Scientist: The target is a phage tail assembly protein from Comamonadaceae, possibly one domain of it: MSTAKQSNENAAPTQAPTPIPVPAAIAVAAARKFVTLTLETPIQRGEQTITSIQLMKPRTGDLRGLSLGEVSMMKTDAVAELLLRITVPSLLKHEVAEMDVADLINCAVEITGFFASKADMASPTA

The starting design is a 63-residue minibinder: MAFKLKLKEDNWTFLELLEYLLRILRKEEREAEKNGEDSSEISKKIRKYLRYERRFKKILANA

The two are predicted to dock like this:
Amino acid sequence: MSTAKQSNENAAPTQAPTPIPVPAAIAVAAARKFVTLTLETPIQRGEQTITSIQLMKPRTGDLRGLSLGEVSMMKTDAVAELLLRITVPSLLKHEVAEMDVADLINCAVEITGFFASKADMASPTA
Amino acid sequence: MAFKLKLKEDNWTFLELLEYLLRILRKEEREAEKNGEDSSEISKKIRKYLRYERRFKKILANA
């Protein structure tokens, strides 16, 4: 049974590490970085349950309006606001406000990894 | 973990939040040991977050 086109709806066919964005792939390696976190406490969104999220590497626009001092110290207000901008699926304000403390900490850790390309990545180890 | 932090009321530094979480985990570890329950997973989390705490202190000292 060959259905019409299975182009994307499941996106299933494959996402092999994609050629895609190839063109941008060269630049992308840095621009499209993300990490995946499995939440200790899944977030309920009505009928959906979010069990894991992706944190995209913040771009300058994602930091706009945030206190750089607070972001540098990973203060909770700054981290929470950044999460609204860089999570996939995008988290809602009340979801972040009710986030498990362990999950919030894990997010902050990953965010520091993105910023560490200045300090820690100068001598990163893996 | 039923205990939720209300971010709107307190703007914690990351280290303060880590210390708070470690306090909760140590309490859970002590209760598990007291009840004769397996605390190894809790202990692993404690070691993980202590490592994060040490790492962040180093980052802050360098930045």

What does the site look like?

Colleague: It is mostly helical, covering parts of target stretches E70 to A78 and V96 to A116, plus loop residues E40 and T41. All structures and outcomes here are computed, so a prediction, not an assay, settles each verdict.

Scientist: What does the candidate T13D/L18I/I59Y do?

Colleague: It far outperforms the start in silico and becomes the parent sequence. The start cannot be placed reliably. Now Y59, in the binder's second helix, hydrogen-bonds to the target's S72 backbone and rests against M74, T112 and F115. First-helix I18 meets target I105, while loop residue D13 grazes T76. Tyrosine's ring and hydroxyl plausibly suit that mixed patch, but no substitution is isolated.

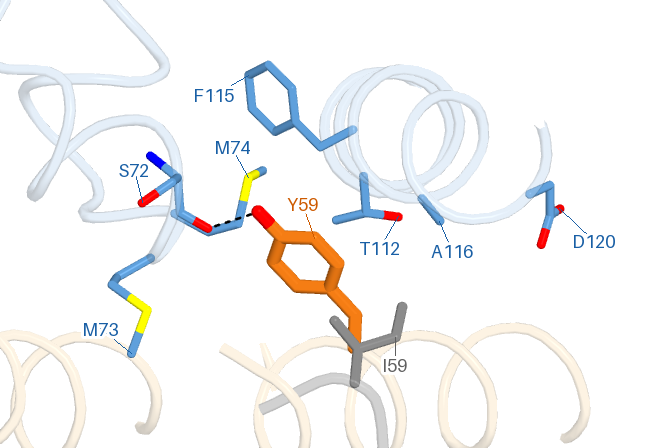
I59Y, with the old side chain gray, the new one orange, and target residues including S72, M74, T112 and F115 blue. These views use one predicted model apiece and draw its polar contacts as dashes; only those that persist from model to model count as bonds in the text.

Scientist: And N11L/K45V/K48H?

Colleague: It comes out far behind in the prediction, with no dependable pose. In the parent sequence, second-helix K45 forms a salt bridge with target E40, K48 brushes N106, and loop residue N11 has no steady partner. Valine cannot keep that bridge, which may contribute.

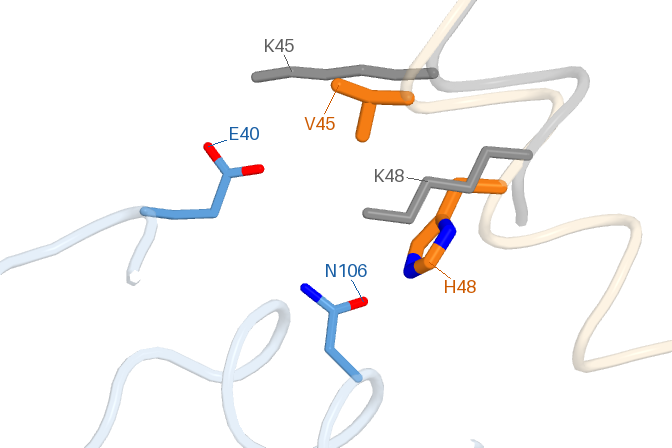
K45V/K48H laid onto the earlier pose, beside target E40 and N106.

Scientist: What about K48E alone?

Colleague: It is predicted to weaken binding greatly. The light contact with target N106 disappears, and neighbouring binder Y49 loses its hold on I105 and N106, despite gains elsewhere. A negative charge may be unwelcome near the target's acidic E40.

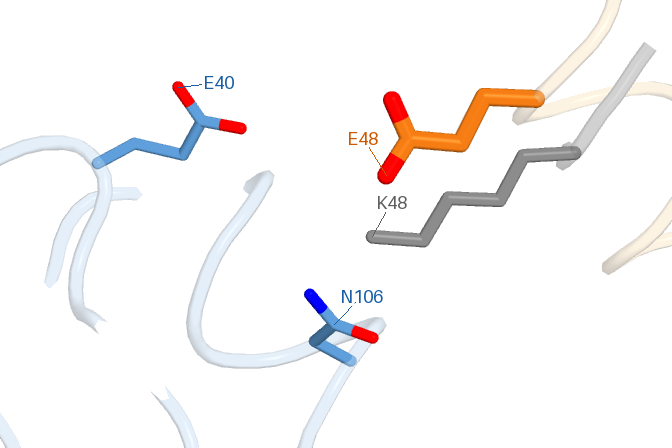
K48E with target E40 and N106.

Scientist: How does N11V/F14T/R55D fare?

Colleague: It underperforms badly in silico, and the pose shifts. First-helix F14 lies against target T76, V79, L104 and A108. Threonine keeps only A108 of these, adding packing and a hydrogen bond at M74. V11 skims T76 and D77, while D55 loses arginine's slight contact with V109. Lost aromatic bulk is one plausible cause.

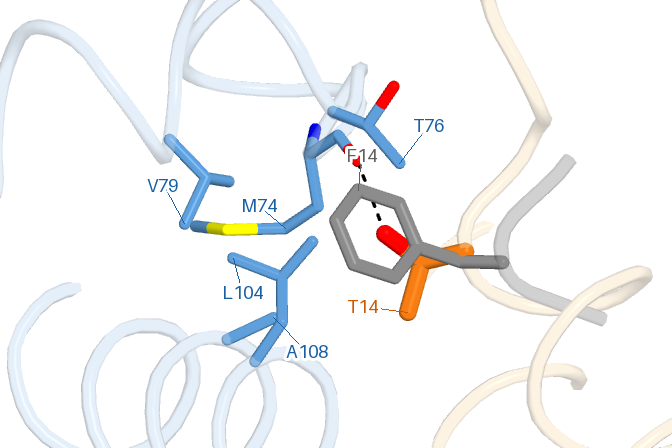
F14T among target M74, T76, V79, L104 and A108.

Scientist: And F14L/L17I/L60M?

Colleague: That is expected to be a much weaker binder. In a shifted pose, L14 trades target T76, V79 and L104 for M74 and I105, and I17 loses V101. M60 sits more fully against M73, but binder Y49 lets go of N106. Staying hydrophobic seems insufficient when the shapes change.

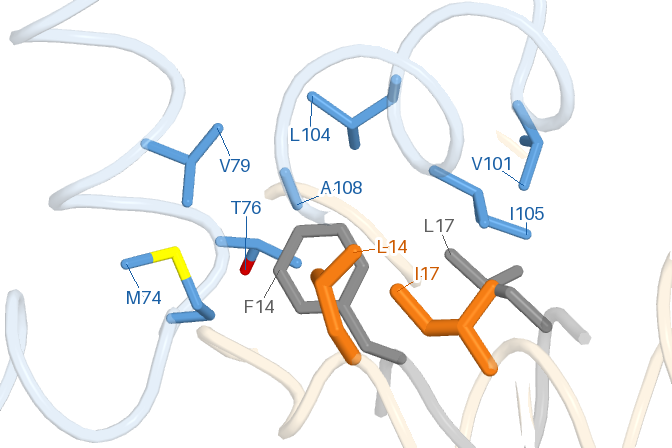
F14L/L17I near target M74, V101, L104, I105 and A108.

Scientist: What happens with K4R/L7A/D13S?

Colleague: It comes out behind in the prediction. In the binder's opening loop, previously unengaged positions 4 and 7 now graze target E98 and T76, and position 13 drifts from T76 to M74. The pose moves, giving binder N11 hydrogen bonds but costing Y49 its packing against N106, perhaps a poor exchange.

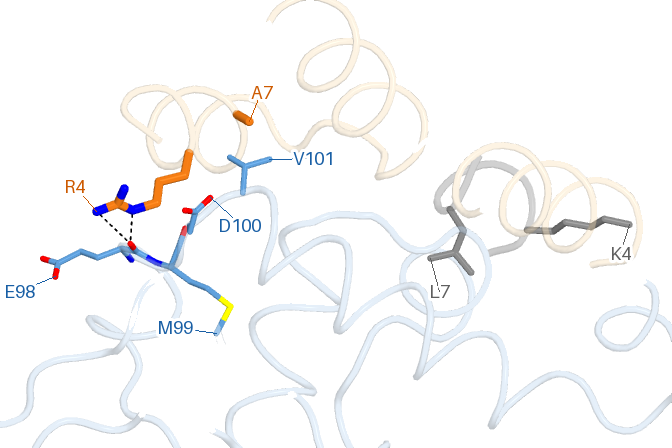
K4R/L7A near target E98 to V101, with the old binder laid onto the new pose.

Scientist: And L7W/D10Q/D13S?

Colleague: It underperforms in silico. Unlike leucine, W7 reaches target T76, A80, V96, A97 and L104 and hydrogen-bonds to the M99 backbone. Q10's backbone bonds to T76, S13 brushes M74 and K75, and the pose shifts. These added contacts do not explain the decline.

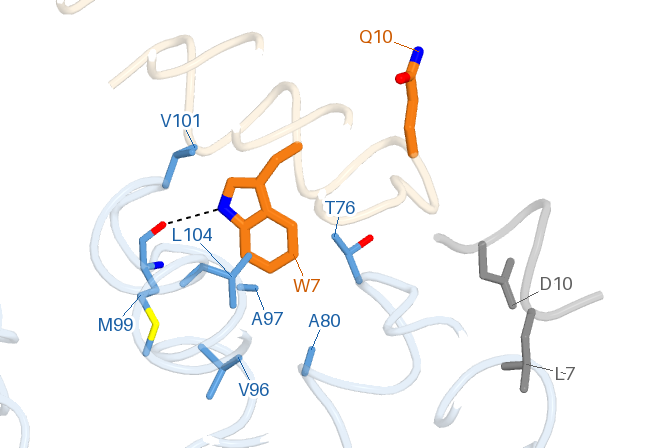
L7W/D10Q near target T76, V96, M99 and L104, with the old binder laid onto the new pose.

Scientist: What does L21V do?

Colleague: It is predicted to weaken binding. First-helix L21 nestles against target A102 and I105, whereas the shorter valine hardly reaches V101 and I105. Second-helix contacts also rearrange, with K48 replacing K45 at target E40 and Y52 replacing Y49 at N106. Leucine's reach probably helps seat the binder.

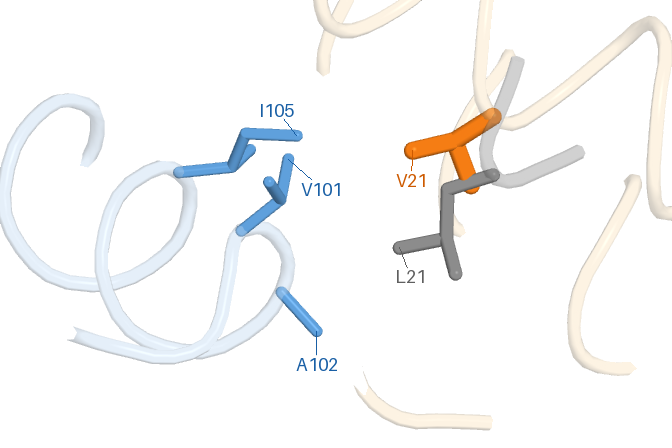
L21V with target V101, A102 and I105.

Scientist: How about D10F/Y49F/L60I?

Colleague: This candidate comes out behind in the prediction. F10 spreads over target D77, A80, V96 and A97, where aspartate only grazed T76, and I60 leans on M73. However, F49 lacks the hydroxyl that bonded to target N106, a loss that may outweigh the added packing.

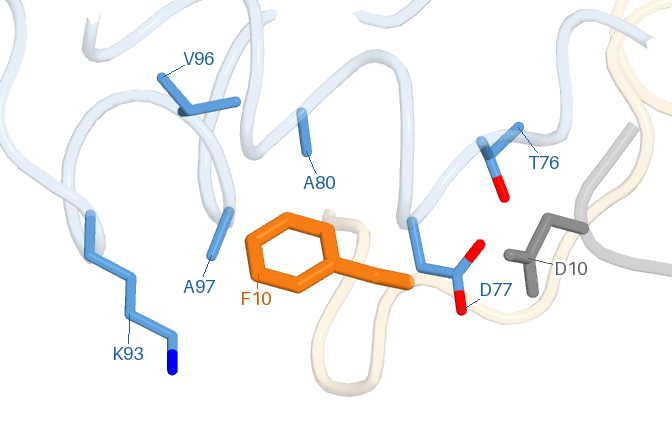
D10F near target T76, D77, V96 and A97, with the old binder laid onto the new pose.

Scientist: And L7A/I18V/Y59F?

Colleague: A weaker binder is expected. The pose shifts, A7 skims target D77, and V18 still meets I105. F59 stays against S72, T112 and F115 but loses M74 and the hydrogen bond to the S72 backbone. That suggests a role for the hydroxyl without isolating it.

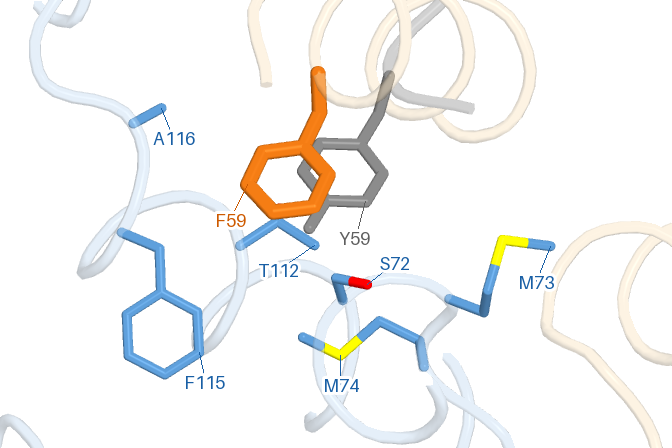
Y59F with target S72, M74, T112 and F115.

Scientist: What about D13P/K45Y/F56Y?

Colleague: It falls far behind in the prediction and cannot be placed with confidence. In the parent sequence, D13 grazes target T76, K45 pairs with E40, and second-helix F56 covers M74, A108 and T112. Removing the lysine's charge or constraining the loop with proline could each contribute.

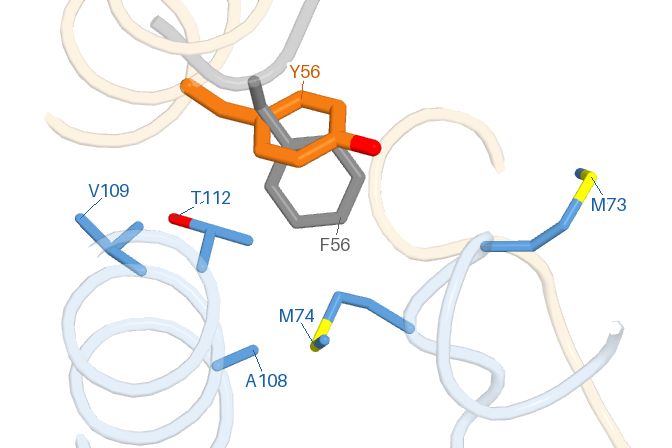
F56Y with target M73, M74, A108 and T112.

Scientist: And L7A/I18L/L21F?

Colleague: It comes out about level in silico, so the parent sequence stays. Position 7 remains unengaged, L18 keeps target I105, and F21 adds V101 to A102 and I105. As the pose shifts, binder N11 gains E70 and K75 while F14 leaves T76, V79 and L104. The gains and losses may cancel.

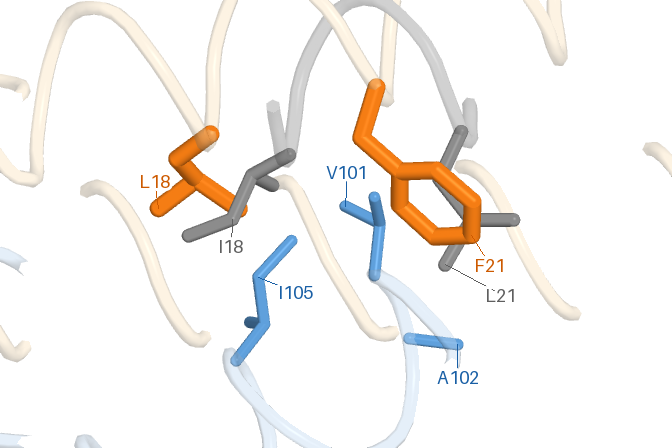
I18L/L21F with target V101, A102 and I105.

Scientist: How does I24A/F56Y/A63Q fare?

Colleague: It is predicted to strengthen binding and becomes the parent sequence. Y56 keeps target M74, gives up A108 and T112, and settles against M73, hydrogen-bonding to its backbone. Position 24 stays out of contact, and position 63 brushes S72 instead of M73. The pose shifts, with binder N11 and F14 making the same exchanges as in the level candidate. That leaves the new hydroxyl an attractive, though unproven, explanation.

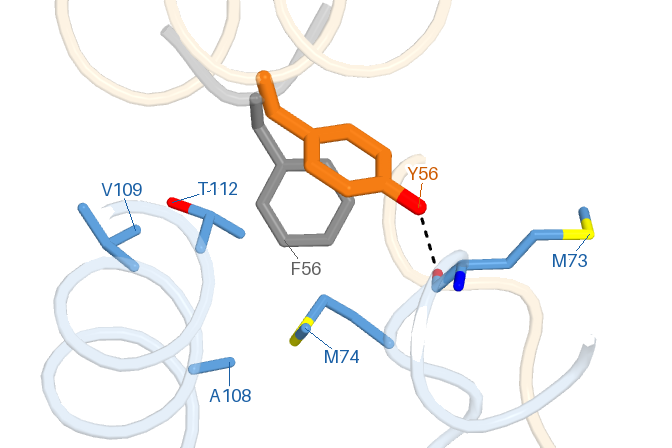
F56Y beside target M73, M74, A108 and T112.

Scientist: What does R55I do?

Colleague: It underperforms sharply in silico. Both side chains only graze target V109 from the second helix, so the contacts do not explain it. Arginine's charge or greater helix propensity might matter.

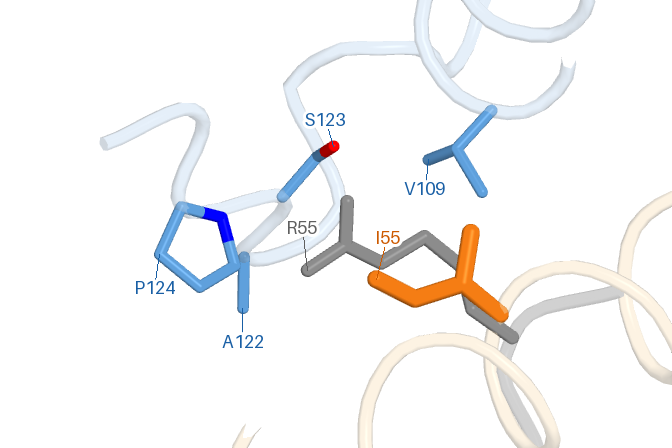
R55I with target V109, A122, S123 and P124.

Scientist: And E9R/W12N/Y52M?

Colleague: That is expected to be a far weaker binder, and no reliable pose emerges. In the parent sequence, E9 has no steady partner, but loop residue W12 holds target T76 through packing and backbone hydrogen bonds, and second-helix Y52 covers V109. Losing either aromatic side chain could remove an anchor.

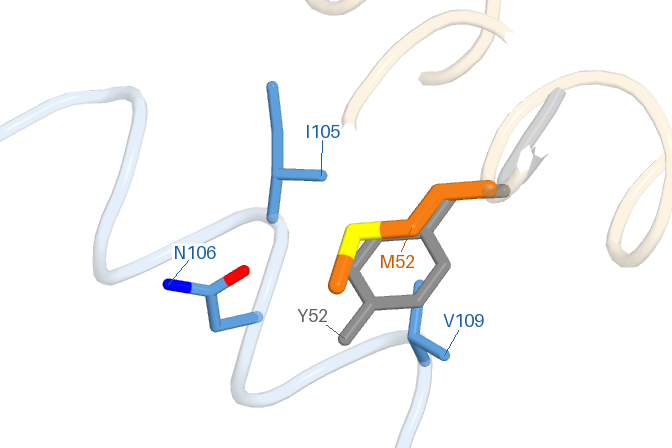
Y52M with target I105, N106 and V109.

Scientist: What about E9D/L21V/L60Q?

Colleague: It comes out behind in the prediction. D9 stays unengaged, and Q60 swaps a faint contact with target M73 for a hydrogen bond to the S72 backbone. V21 trades A102 for V101, and binder Y49 again loses its bond to N106. The echo of L21V alone makes valine the likeliest cause.

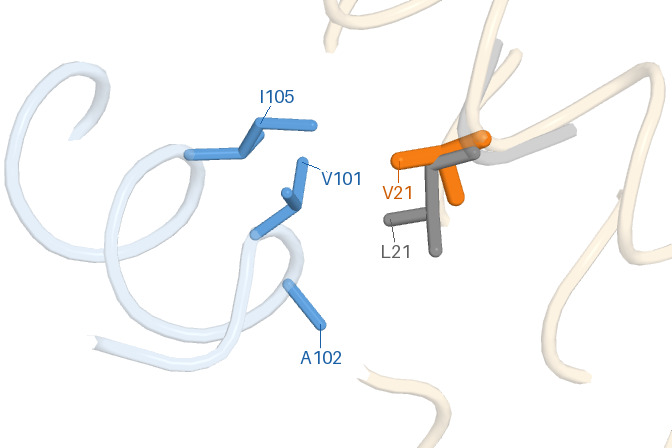
L21V beside target V101, A102 and I105.

Scientist: And D10R?

Colleague: It comes out ahead in the prediction and is carried forward. Either loop residue only skims target T76 and D77, but binder L7 now reaches L104 and Y49 adds A102. Replacing a negative charge near the target's D77 may ease repulsion, although no salt bridge appears.

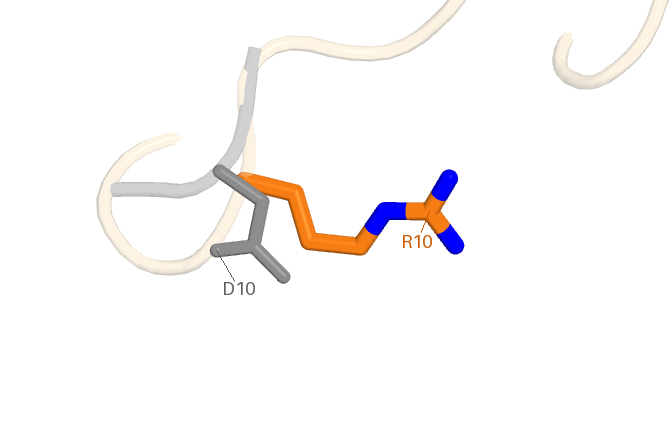
D10R, with no target residue close enough to be drawn.

Scientist: How about F3V/N11D/D13S?

Colleague: It is predicted to weaken binding substantially. V3 keeps its backbone bond to target V101 and adds packing, while position 13 moves its light contact from K75 to T76. D11 loses asparagine's hydrogen bonds to E70 and K75 and puts a negative charge beside D77. Repulsion is a reasonable inference, though binder W12 also loses packing at T76 and K48 its bond to N106.

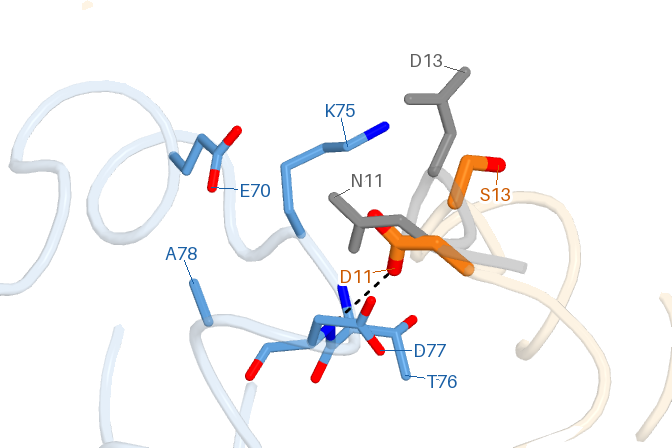
N11D/D13S with target E70, K75, T76 and D77.

Scientist: What does Y52K do?

Colleague: It underperforms in silico. Lysine still lies against target N106 and V109, but binder K48 loses its bond to N106, while Y49 and R55 gain partners in E40 and E110. A flexible, charged chain probably covers this patch less well than a ring.

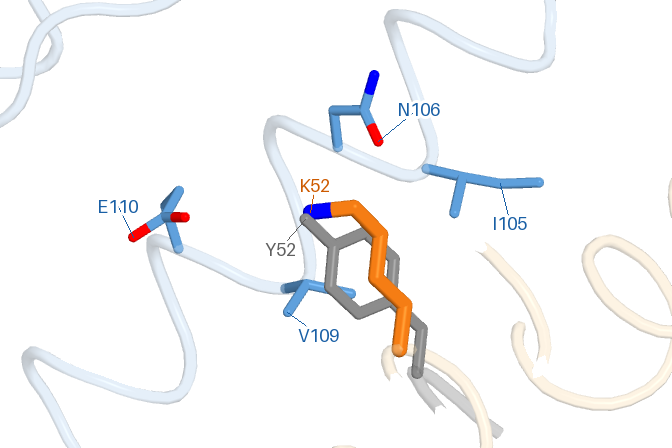
Y52K with target I105, N106, V109 and E110.

Scientist: Which design is best overall?

Colleague: The one carrying D10R/T13D/L18I/I24A/F56Y/I59Y/A63Q, which has a confidently modelled interface and far outperforms the start in silico: MAFKLKLKERNWDFLELIEYLLRALRKEEREAEKNGEDSSEISKKIRKYLRYERRYKKYLANQ

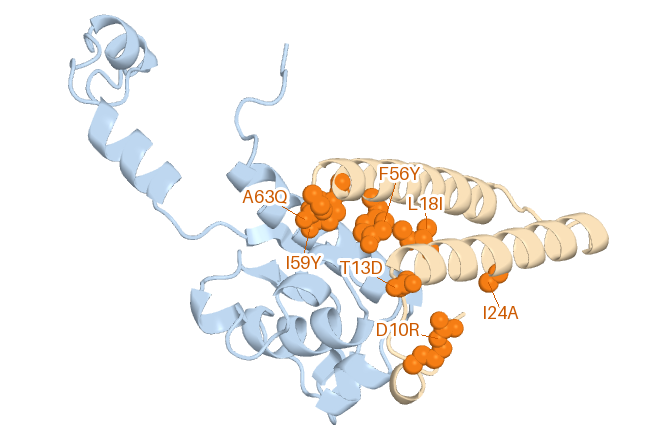
The whole final complex, with the target pale blue, the binder pale orange, and side chains that differ from the start as orange spheres.

Scientist: So what does this target want from a binder?

Colleague: The predictions favor a hydrophobic first-helix face, with F14, L17, I18 and L21 gathered around target I105. Position 14 seems to prefer a ring, and position 21 at least leucine's reach. On the second helix, they favor tyrosines: Y52 covers target V109, while Y49, Y56 and Y59 combine packing with hydrogen bonds to N106 and the M73 and S72 backbones. Alongside them, they favor positive K45, K48 and R55, which meet target E40, N106 and V109 respectively. In the binder's loop, they favor R10, neutral N11 and bulky W12 along target K75 to D77, with F3, L5 and L7 at V101 and L104.

They disfavor acidic residues at binder positions 10, 11 and 48, valine at 21, lysine at 52, isoleucine at 55, and removing the hydroxyls at 49 and 59. The evidence is firmest at 10, 21, 48, 52 and 55, where single substitutions isolate the effect; the other preferences are inferred from contacts and combined substitutions.